# Mutations at the interface between a minibinder and a Rhizobium DUF982 protein

The binder covers a largely helical surface of its target, a DUF982 domain-containing protein from Rhizobium, where leucines, a valine and a cysteine lie among polar and charged side chains. The binder is a 77-residue miniprotein that meets this surface with its first and third helices.

Target sequence: MLVTSILETELAVLSLSVQSWYRHYKAKPDDKRSEMICSAALDLFNRGHRTQEELTGMLIARFPLATVDIFIAPASPVVH

Starting binder sequence: NVIEELLDQFEIIYPIGKEILERLGSKEGLKKLYELFAEVEKELEKAGDDEEEIFRIVQEARKEVAEIIREVIKEKQ

In silico complex, binder last:
Amino acid sequence: MLVTSILETELAVLSLSVQSWYRHYKAKPDDKRSEMICSAALDLFNRGHRTQEELTGMLIARFPLATVDIFIAPASPVVH
Amino acid sequence: NVIEELLDQFEIIYPIGKEILERLGSKEGLKKLYELFAEVEKELEKAGDDEEEIFRIVQEARKEVAEIIREVIKEKQ
Repeated sequence: MLVTSILETELAVLSLSVQSWYRHYKAKPDDKRSEMICSAALDLFNRGHRTQEELTGMLIARFPLATVDIFIAPASPVVH
Repeated sequence: NVIEELLDQFEIIYPIGKEILERLGSKEGLKKLYELFAEVEKELEKAGDDEEEIFRIVQEARKEVAEIIREVIKEKQ
């Protein structure tokens, strides 16, 4: 369930946590990566994880870049 | 690289707002978000490399996204 209202400071916490995820993995911005990580951040926020530090830590631990890229990658692995 | 950081932050505000409005099931809210994003991009183009103006635009955009979400929640009550 979504909270009944959202403050601009709460949007800042969400956006900064996703930005921190990108910085941690040194990942280039990508629409599909952002879609997945933003959805995850919002899920965690709705579960009660309300600080940037907590959200960032959980995003990094649960959504490593390699895992995210597998979920969004084209189905053309190197067959070598 | 303050300008790059601000622009990266702006790029994340949109998908967060979109996800919230999709979960609320509001086509009108999504339309308002698209229109807001288009206006903010015009403002950012006019701001060029003006860090203070870019900061102001990004801060205002976040406030406006929150307002769209609040309006949609209010309508569903």

All structures and effects here are computed, with each outcome decided by a rating of the predicted interface and none by experiment. Each trial mutates the baseline, meaning the best design so far, and is compared with it.

## Along helices 1 and 3

Trial 1 makes the mutation I73Q in helix 3, where Ile73 rests against target Thr4 and Ser5. The modelled interface improves, and I73Q enters the baseline. Gln73 only grazes target Leu7 in this model, although later models show it hydrogen bonding to the backbone of target Thr4 and Ile6. An amide may suit this stretch of accessible backbone, to which isoleucine's side chain offers no hydrogen bond.

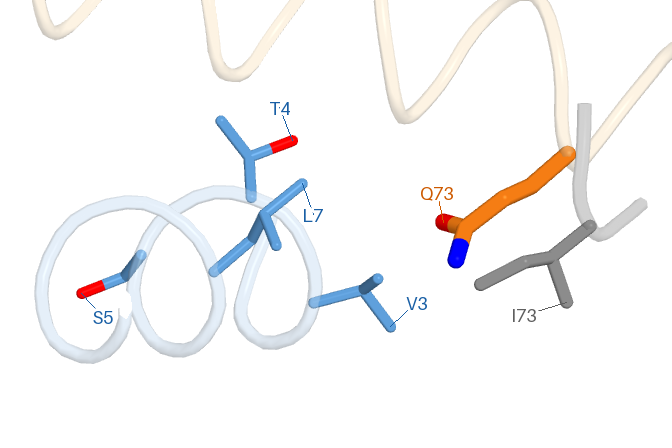
I73Q near target Val3, Thr4, Ser5 and Leu7, with the old side chain in gray, the new one in orange and target residues in blue. Here and below, any dashes link polar atoms that lie close in one sampled model; the text goes by what most predictions agree on, which may be fewer bonds.

Trial 2 reverses a charge in helix 1 with E22K. Glu22 has no consistent contact with the target. Predicted affinity is about the same, and the baseline keeps glutamate. The lysine also finds no lasting partner, which probably explains why the charge matters little.

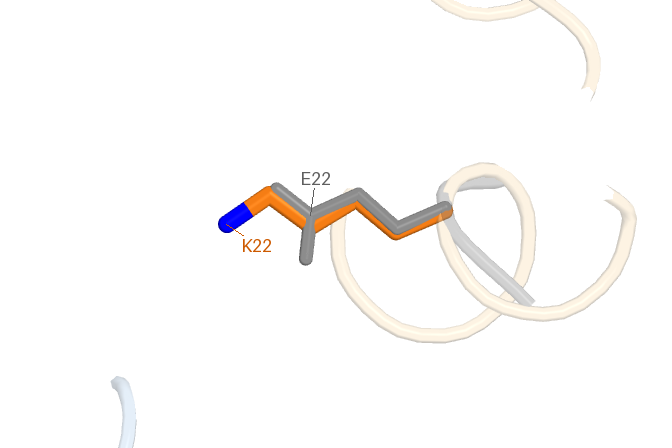
E22K, with no target residue near enough to be drawn.

In trial 3, Q9L replaces a helix 1 glutamine that brushes target Leu16 and Gln19. The mutation is predicted to be tolerated without benefit and is not kept. Leu9 lies against target Ser15, and binder Ile12 gains contact with target Gln19, while binder Arg23 loses its hydrogen bond to the backbone of target Ser39. These changes may offset one another.

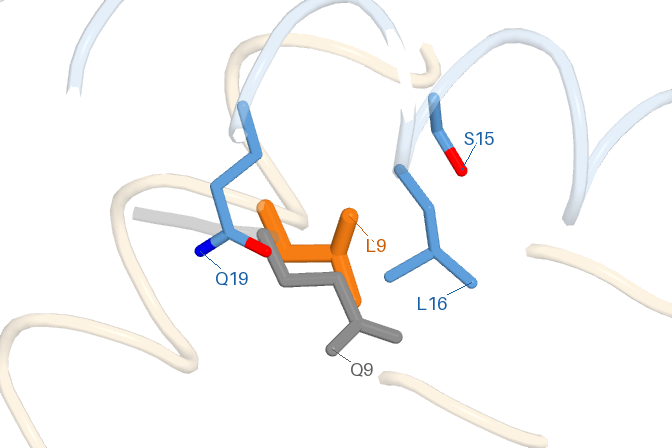
Q9L beside target Ser15, Leu16 and Gln19.

## The middle of helix 1

Trial 4 introduces I16M at a residue that sits against target Leu14, Ser15 and Cys38. The calculation favors the mutation, and it is carried forward. Met16 retains target Leu14 and Cys38 but exchanges Ser15 for Leu11, and binder Ile12 adds contact with target Gln19. Methionine is longer and more flexible than the branched isoleucine, so it plausibly fits this nonpolar patch more closely.

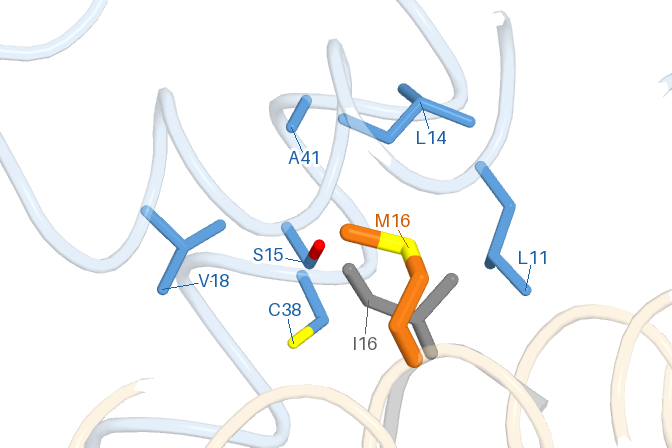
I16M among target Leu11, Leu14, Ser15, Val18, Cys38 and Ala41.

Trial 5 combines M16Y/R62E. In the baseline, Met16 touches target Leu11, Leu14 and Cys38, and Arg62 of helix 3 lies along target Leu11 and Ala12. Predicted affinity is far lower, and both mutations are dropped. The binder can no longer be placed reliably, so its new contacts are unknown. A rigid tyrosine may crowd the patch, or the glutamate may be repelled by nearby target Glu8, but the trial cannot separate these possibilities.

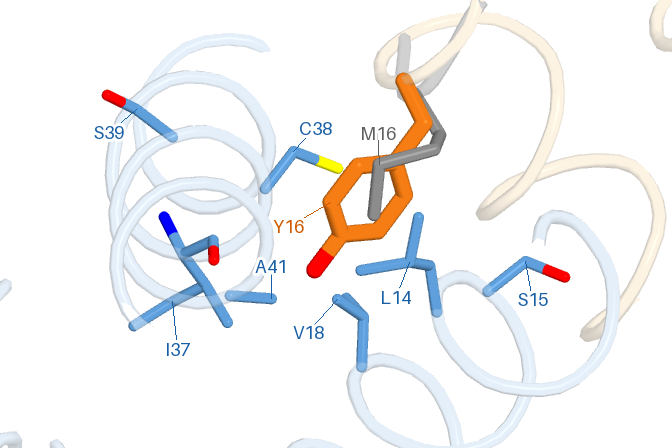
M16Y, superimposed on the baseline pose, with target residues including Leu14, Val18, Cys38 and Ala41.

## The end of helix 1 and the face of helix 3

Trial 6 tests R23Q. Binder Arg23 forms a salt bridge with target Asp43, hydrogen bonds to the side chain and backbone of target Ser39, and leans on target Leu42. The predicted effect is negative, so arginine stays. Gln23 preserves only the Leu42 contact, which suggests that a shorter, neutral side chain lacks the reach and charge needed for the polar interactions.

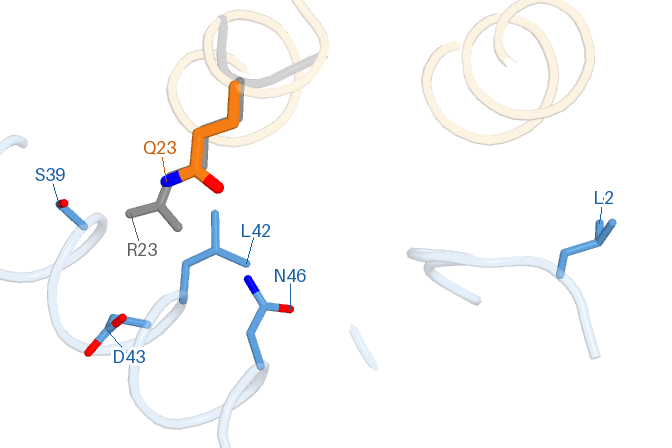
R23Q facing target Ser39, Leu42, Asp43 and Asn46.

Trial 7, R23Y/Q73H, alters both helices. Binder Arg23 engages target Ser39, Leu42 and Asp43, while Gln73 bonds to the backbone of target Thr4 and Ile6 and touches Ser5. The pair is strongly disfavored by the calculation and is discarded. The prediction yields no dependable arrangement of the complex. Tyrosine cannot form the salt bridge to Asp43, a loss consistent with trial 6, though the histidine may also contribute.

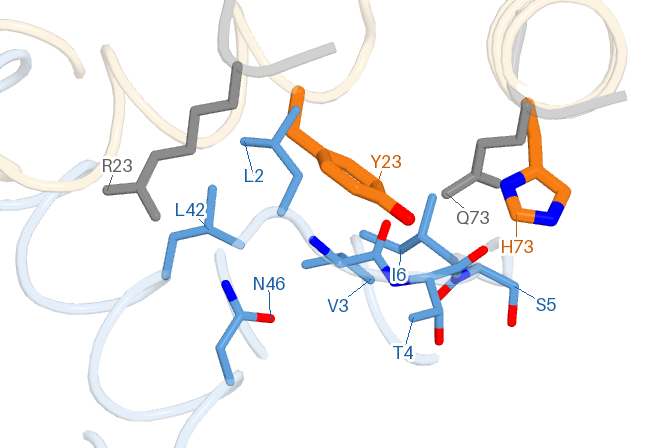
R23Y/Q73H, superimposed on the baseline pose, with target residues including Thr4, Ser5, Ile6, Leu42 and Asn46.

In trial 8, R62L replaces the arginine lying along target Leu11 and Ala12. The modelled interface is about as good as before, and Arg62 remains in the baseline. Leu62 covers the same target residues. This contact probably relies on hydrocarbon, which either leucine or the stem of arginine can supply.

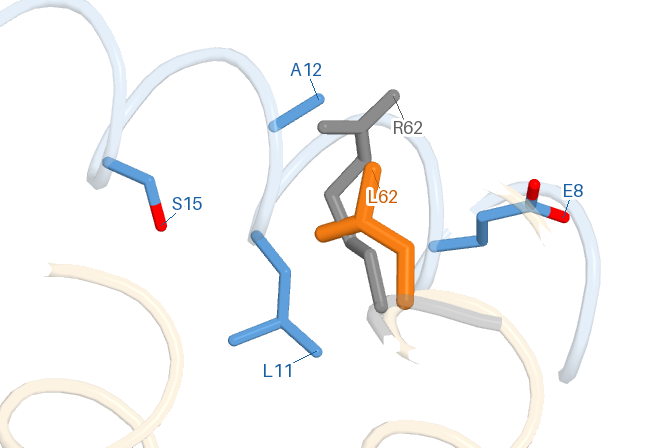
R62L next to target Glu8, Leu11, Ala12 and Ser15.

Trial 9 makes K63R/Q73I in helix 3. Lys63 touches target Glu8, and Gln73 contacts the target from Thr4 to Ile6. The predicted effect is neutral, and neither mutation is adopted. Arg63 adds a salt bridge with Glu8, while the restored Ile73 rests on Thr4 and Ser5 without the backbone hydrogen bonds. Given trial 1, a gain at position 63 may balance a loss at 73, but K63R is not tested alone.

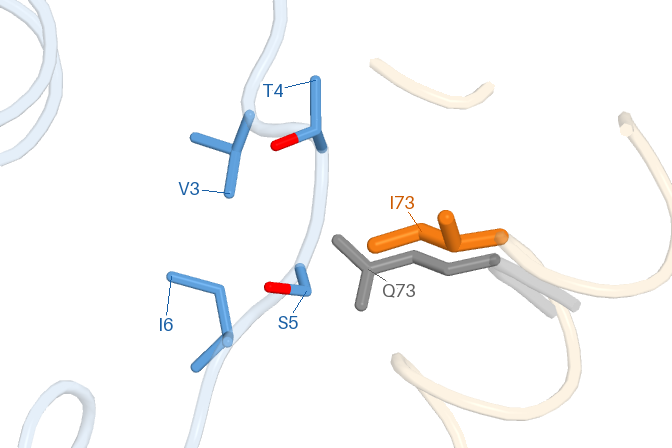
Q73I beside target Val3, Thr4, Ser5 and Ile6.

## Around the rim of the interface

Trial 10 introduces P15V/A66K. Pro15 in helix 1 sits against target Ser34 and Cys38, and Ala66 in helix 3 against target Glu8. The modelled interface deteriorates, leaving the baseline as it is. Val15 keeps the proline's partners and adds target Glu35, while Lys66 contacts target Leu11 instead of Glu8. Binder Asp8 and Gln9 lose touch with target Gln19 and Leu16, respectively. Either new side chain could disturb how the helices settle on the target.

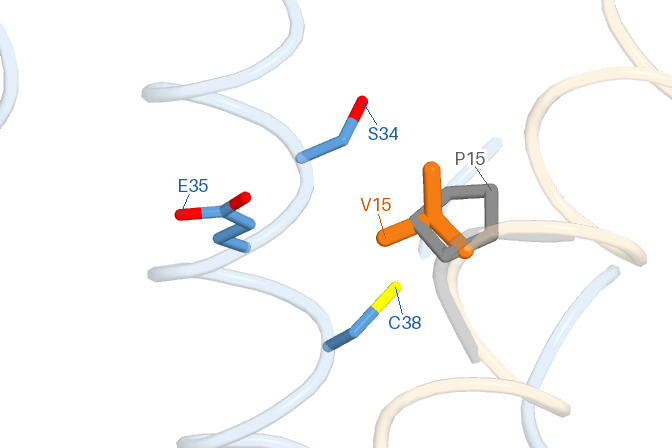
P15V near target Ser34, Glu35 and Cys38.

Trial 11 pairs E11A/P15S in helix 1. Glu11 has no regular target partner, and Pro15 again starts against target Ser34 and Cys38. Predicted affinity is higher, and both mutations join the baseline. Ala11 also lacks a partner, binder Ser15 only skims Ser34 and Cys38, and binder Asp8 moves from target Gln19 to Pro29. These contacts do not readily explain the gain. Removing a proline and adding an alanine could each make the helix more regular, so neither can be credited alone.

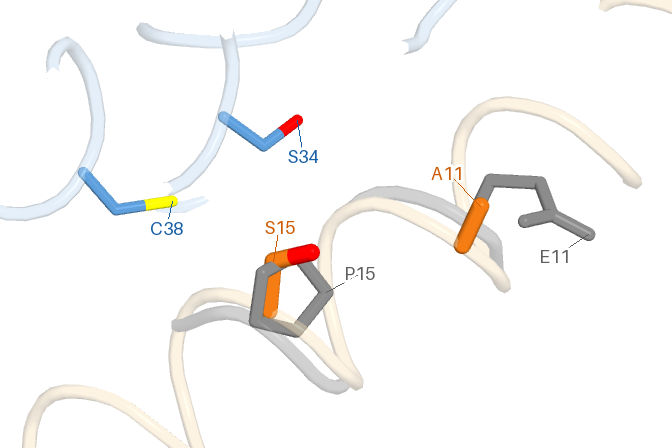
E11A/P15S with target Ser34 and Cys38.

Trial 12 tests E5D/R70Q. Binder Glu5 hydrogen bonds to target Gln19, partly through backbone, and forms a salt bridge with target Arg23, whereas binder Arg70 has no stable contact. Predicted affinity is essentially unchanged, and the pair is not retained. The shorter Asp5 keeps only the backbone hydrogen bond. Gln70 hydrogen bonds to target Thr4 and the backbone of Val3 and touches Leu7, and binder Glu19 gains a hydrogen bond to target Ser39. The new interactions may compensate for those lost at position 5.

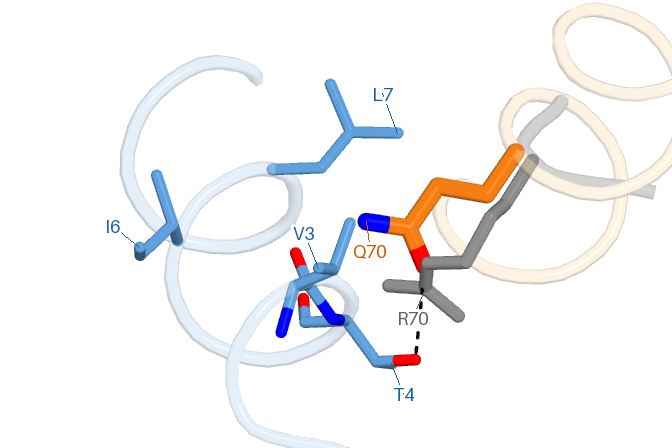
R70Q near target Val3, Thr4, Ile6 and Leu7.

In trial 13, N1S/V65A changes the terminal Asn1, which makes no persistent contact, and Val65 of helix 3, which lies on target Leu11. The combination is predicted to be advantageous and becomes the baseline. Ser1 remains unengaged, Ala65 makes only faint contact with Leu11, and binder Arg70 now reaches target Leu7. A smaller residue at position 65 may let helix 3 settle differently, although its effect is not isolated from that of N1S.

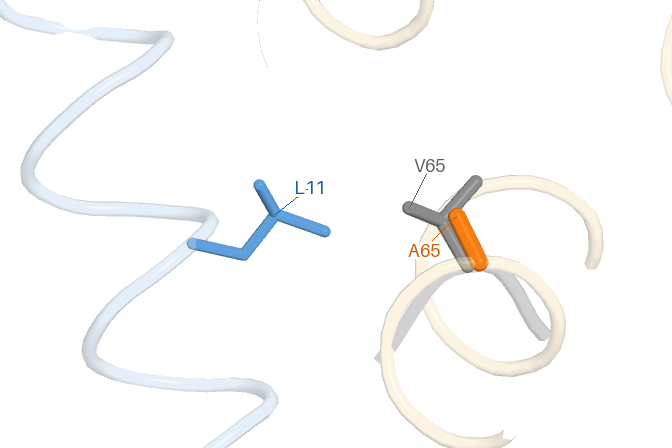
V65A opposite target Leu11.

## Helix 1 and the surface around target Cys38

Trial 14 makes D8L/M16W. Binder Asp8 touches target Pro29, and Met16 lies among target Leu11, Leu14 and Cys38. The modelled interface deteriorates sharply, and the baseline stands. Leu8 meets target Gln19 and Tyr22, and Trp16 adds target Ala41 to the methionine's partners, but the binder shifts. Its Glu5 loses a hydrogen bond to target Gln19, its Ile12 trades target Tyr22 for Cys38, and its Glu19 leaves Cys38. The bulky indole may push helix 1 out of place, with a possible contribution from Leu8.

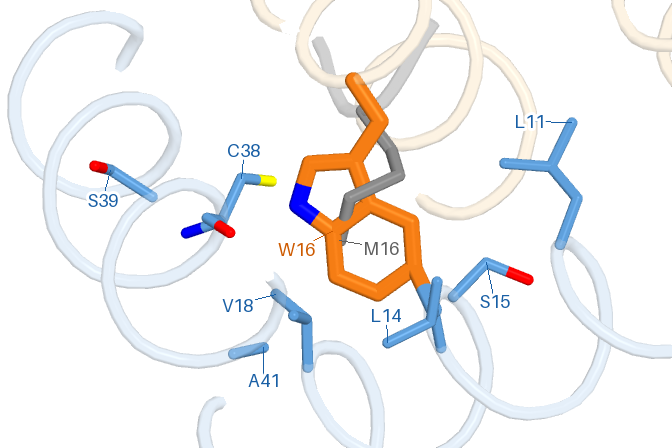
M16W among target residues including Leu11, Leu14, Val18, Cys38 and Ala41.

Trial 15 applies M16A alone, again replacing the methionine that contacts target Leu11, Leu14 and Cys38. The mutation is disfavored by the calculation, and Met16 stays. Ala16 touches only target Ser15. Binder Ile13 and Ile20 pick up target Leu11, and Ile20 also meets target Glu10. Meanwhile, binder Glu5 loses its backbone hydrogen bond with target Gln19, and binder Arg62 loses both target Leu11 and a salt bridge to target Glu8. A methyl group probably leaves the patch underfilled, and its neighbors appear to rearrange at the expense of other contacts.

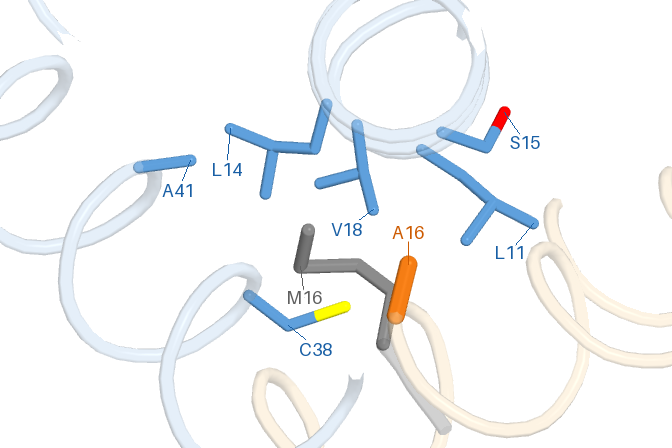
M16A with target Leu11, Leu14, Ser15, Val18, Cys38 and Ala41.

Trial 16 introduces S15D/E19W. Binder Ser15 lightly touches target Ser34 and Cys38, while binder Glu19 lies against target Cys38 and Ser39 and hydrogen bonds to the latter. The pair is predicted to be severely damaging and is not kept. Asp15 hydrogen bonds to Ser34 but comes close to the like charge of target Asp31. Trp19 contacts target Glu35 and Cys38 and gives up Ser39, while binder Gln9 gains contact with target Gln19. Charge repulsion, the lost Ser39 bond or both could account for the result.

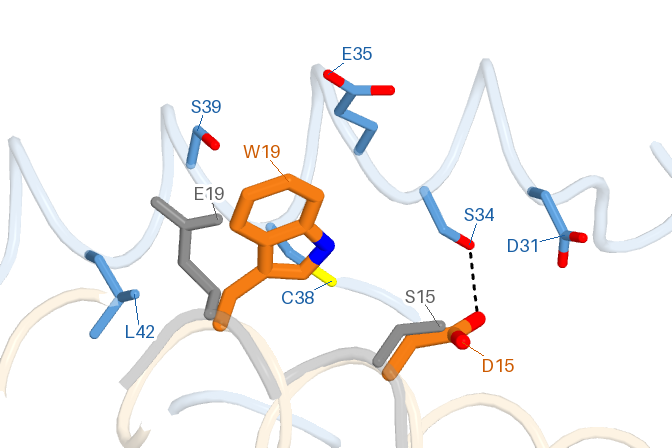
S15D/E19W near target Asp31, Ser34, Glu35, Cys38, Ser39 and Leu42.

## The interface as a whole

The best design is the baseline from trial 13, which carries N1S/E11A/P15S/I16M/V65A/I73Q. Its interface is predicted with confidence, and the calculation favors it over the starting design by a wide margin.

Final binder sequence: SVIEELLDQFAIIYSMGKEILERLGSKEGLKKLYELFAEVEKELEKAGDDEEEIFRIVQEARKEAAEIIREVQKEKQ

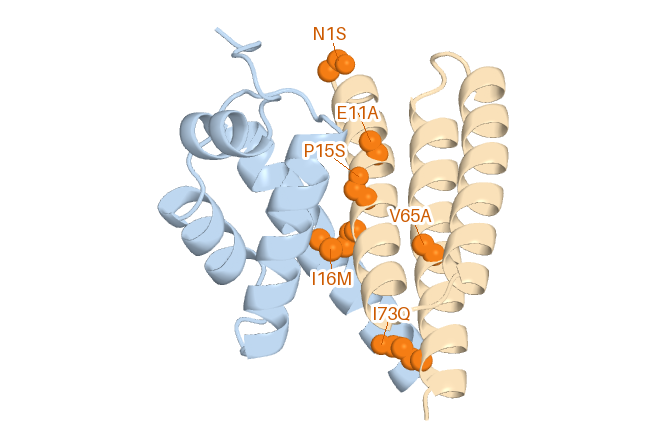
The final complex, with the target in pale blue, the binder in pale orange and the side chains that differ from the start as orange spheres.

The predictions favor a binder with a flexible, moderately large nonpolar side chain at position 16, facing target Leu11, Leu14 and Cys38. Methionine does better there than isoleucine or alanine. On either side, binder Ile12 covers target Val18 and Tyr22, and binder Ile20 covers target Leu42, although neither is varied in these trials.

Polar residues flank this core. The clearest preference is for arginine over glutamine at binder position 23, where a long, positive side chain reaches target Ser39 and Asp43. The best model also has binder Glu19 bonded to target Ser39, and binder Glu5 paired with target Gln19 and Arg23. On helix 3, Arg62, Lys63, Ala66, Glu67 and Arg70 cover the target between Val3 and Ala12. Position 62 accepts leucine as well as arginine, and glutamine is favored over isoleucine at 73 when changed alone. Small residues at 15 and 65 are favored as parts of paired mutations.

The predictions argue against shrinking position 16 to alanine or giving up binder Arg23. With less certainty, because each comes with a second mutation, they also argue against an aromatic ring at 16, tryptophan at 19, lysine at 66, and acidic residues at 15 or 62, near target Asp31 and Glu8.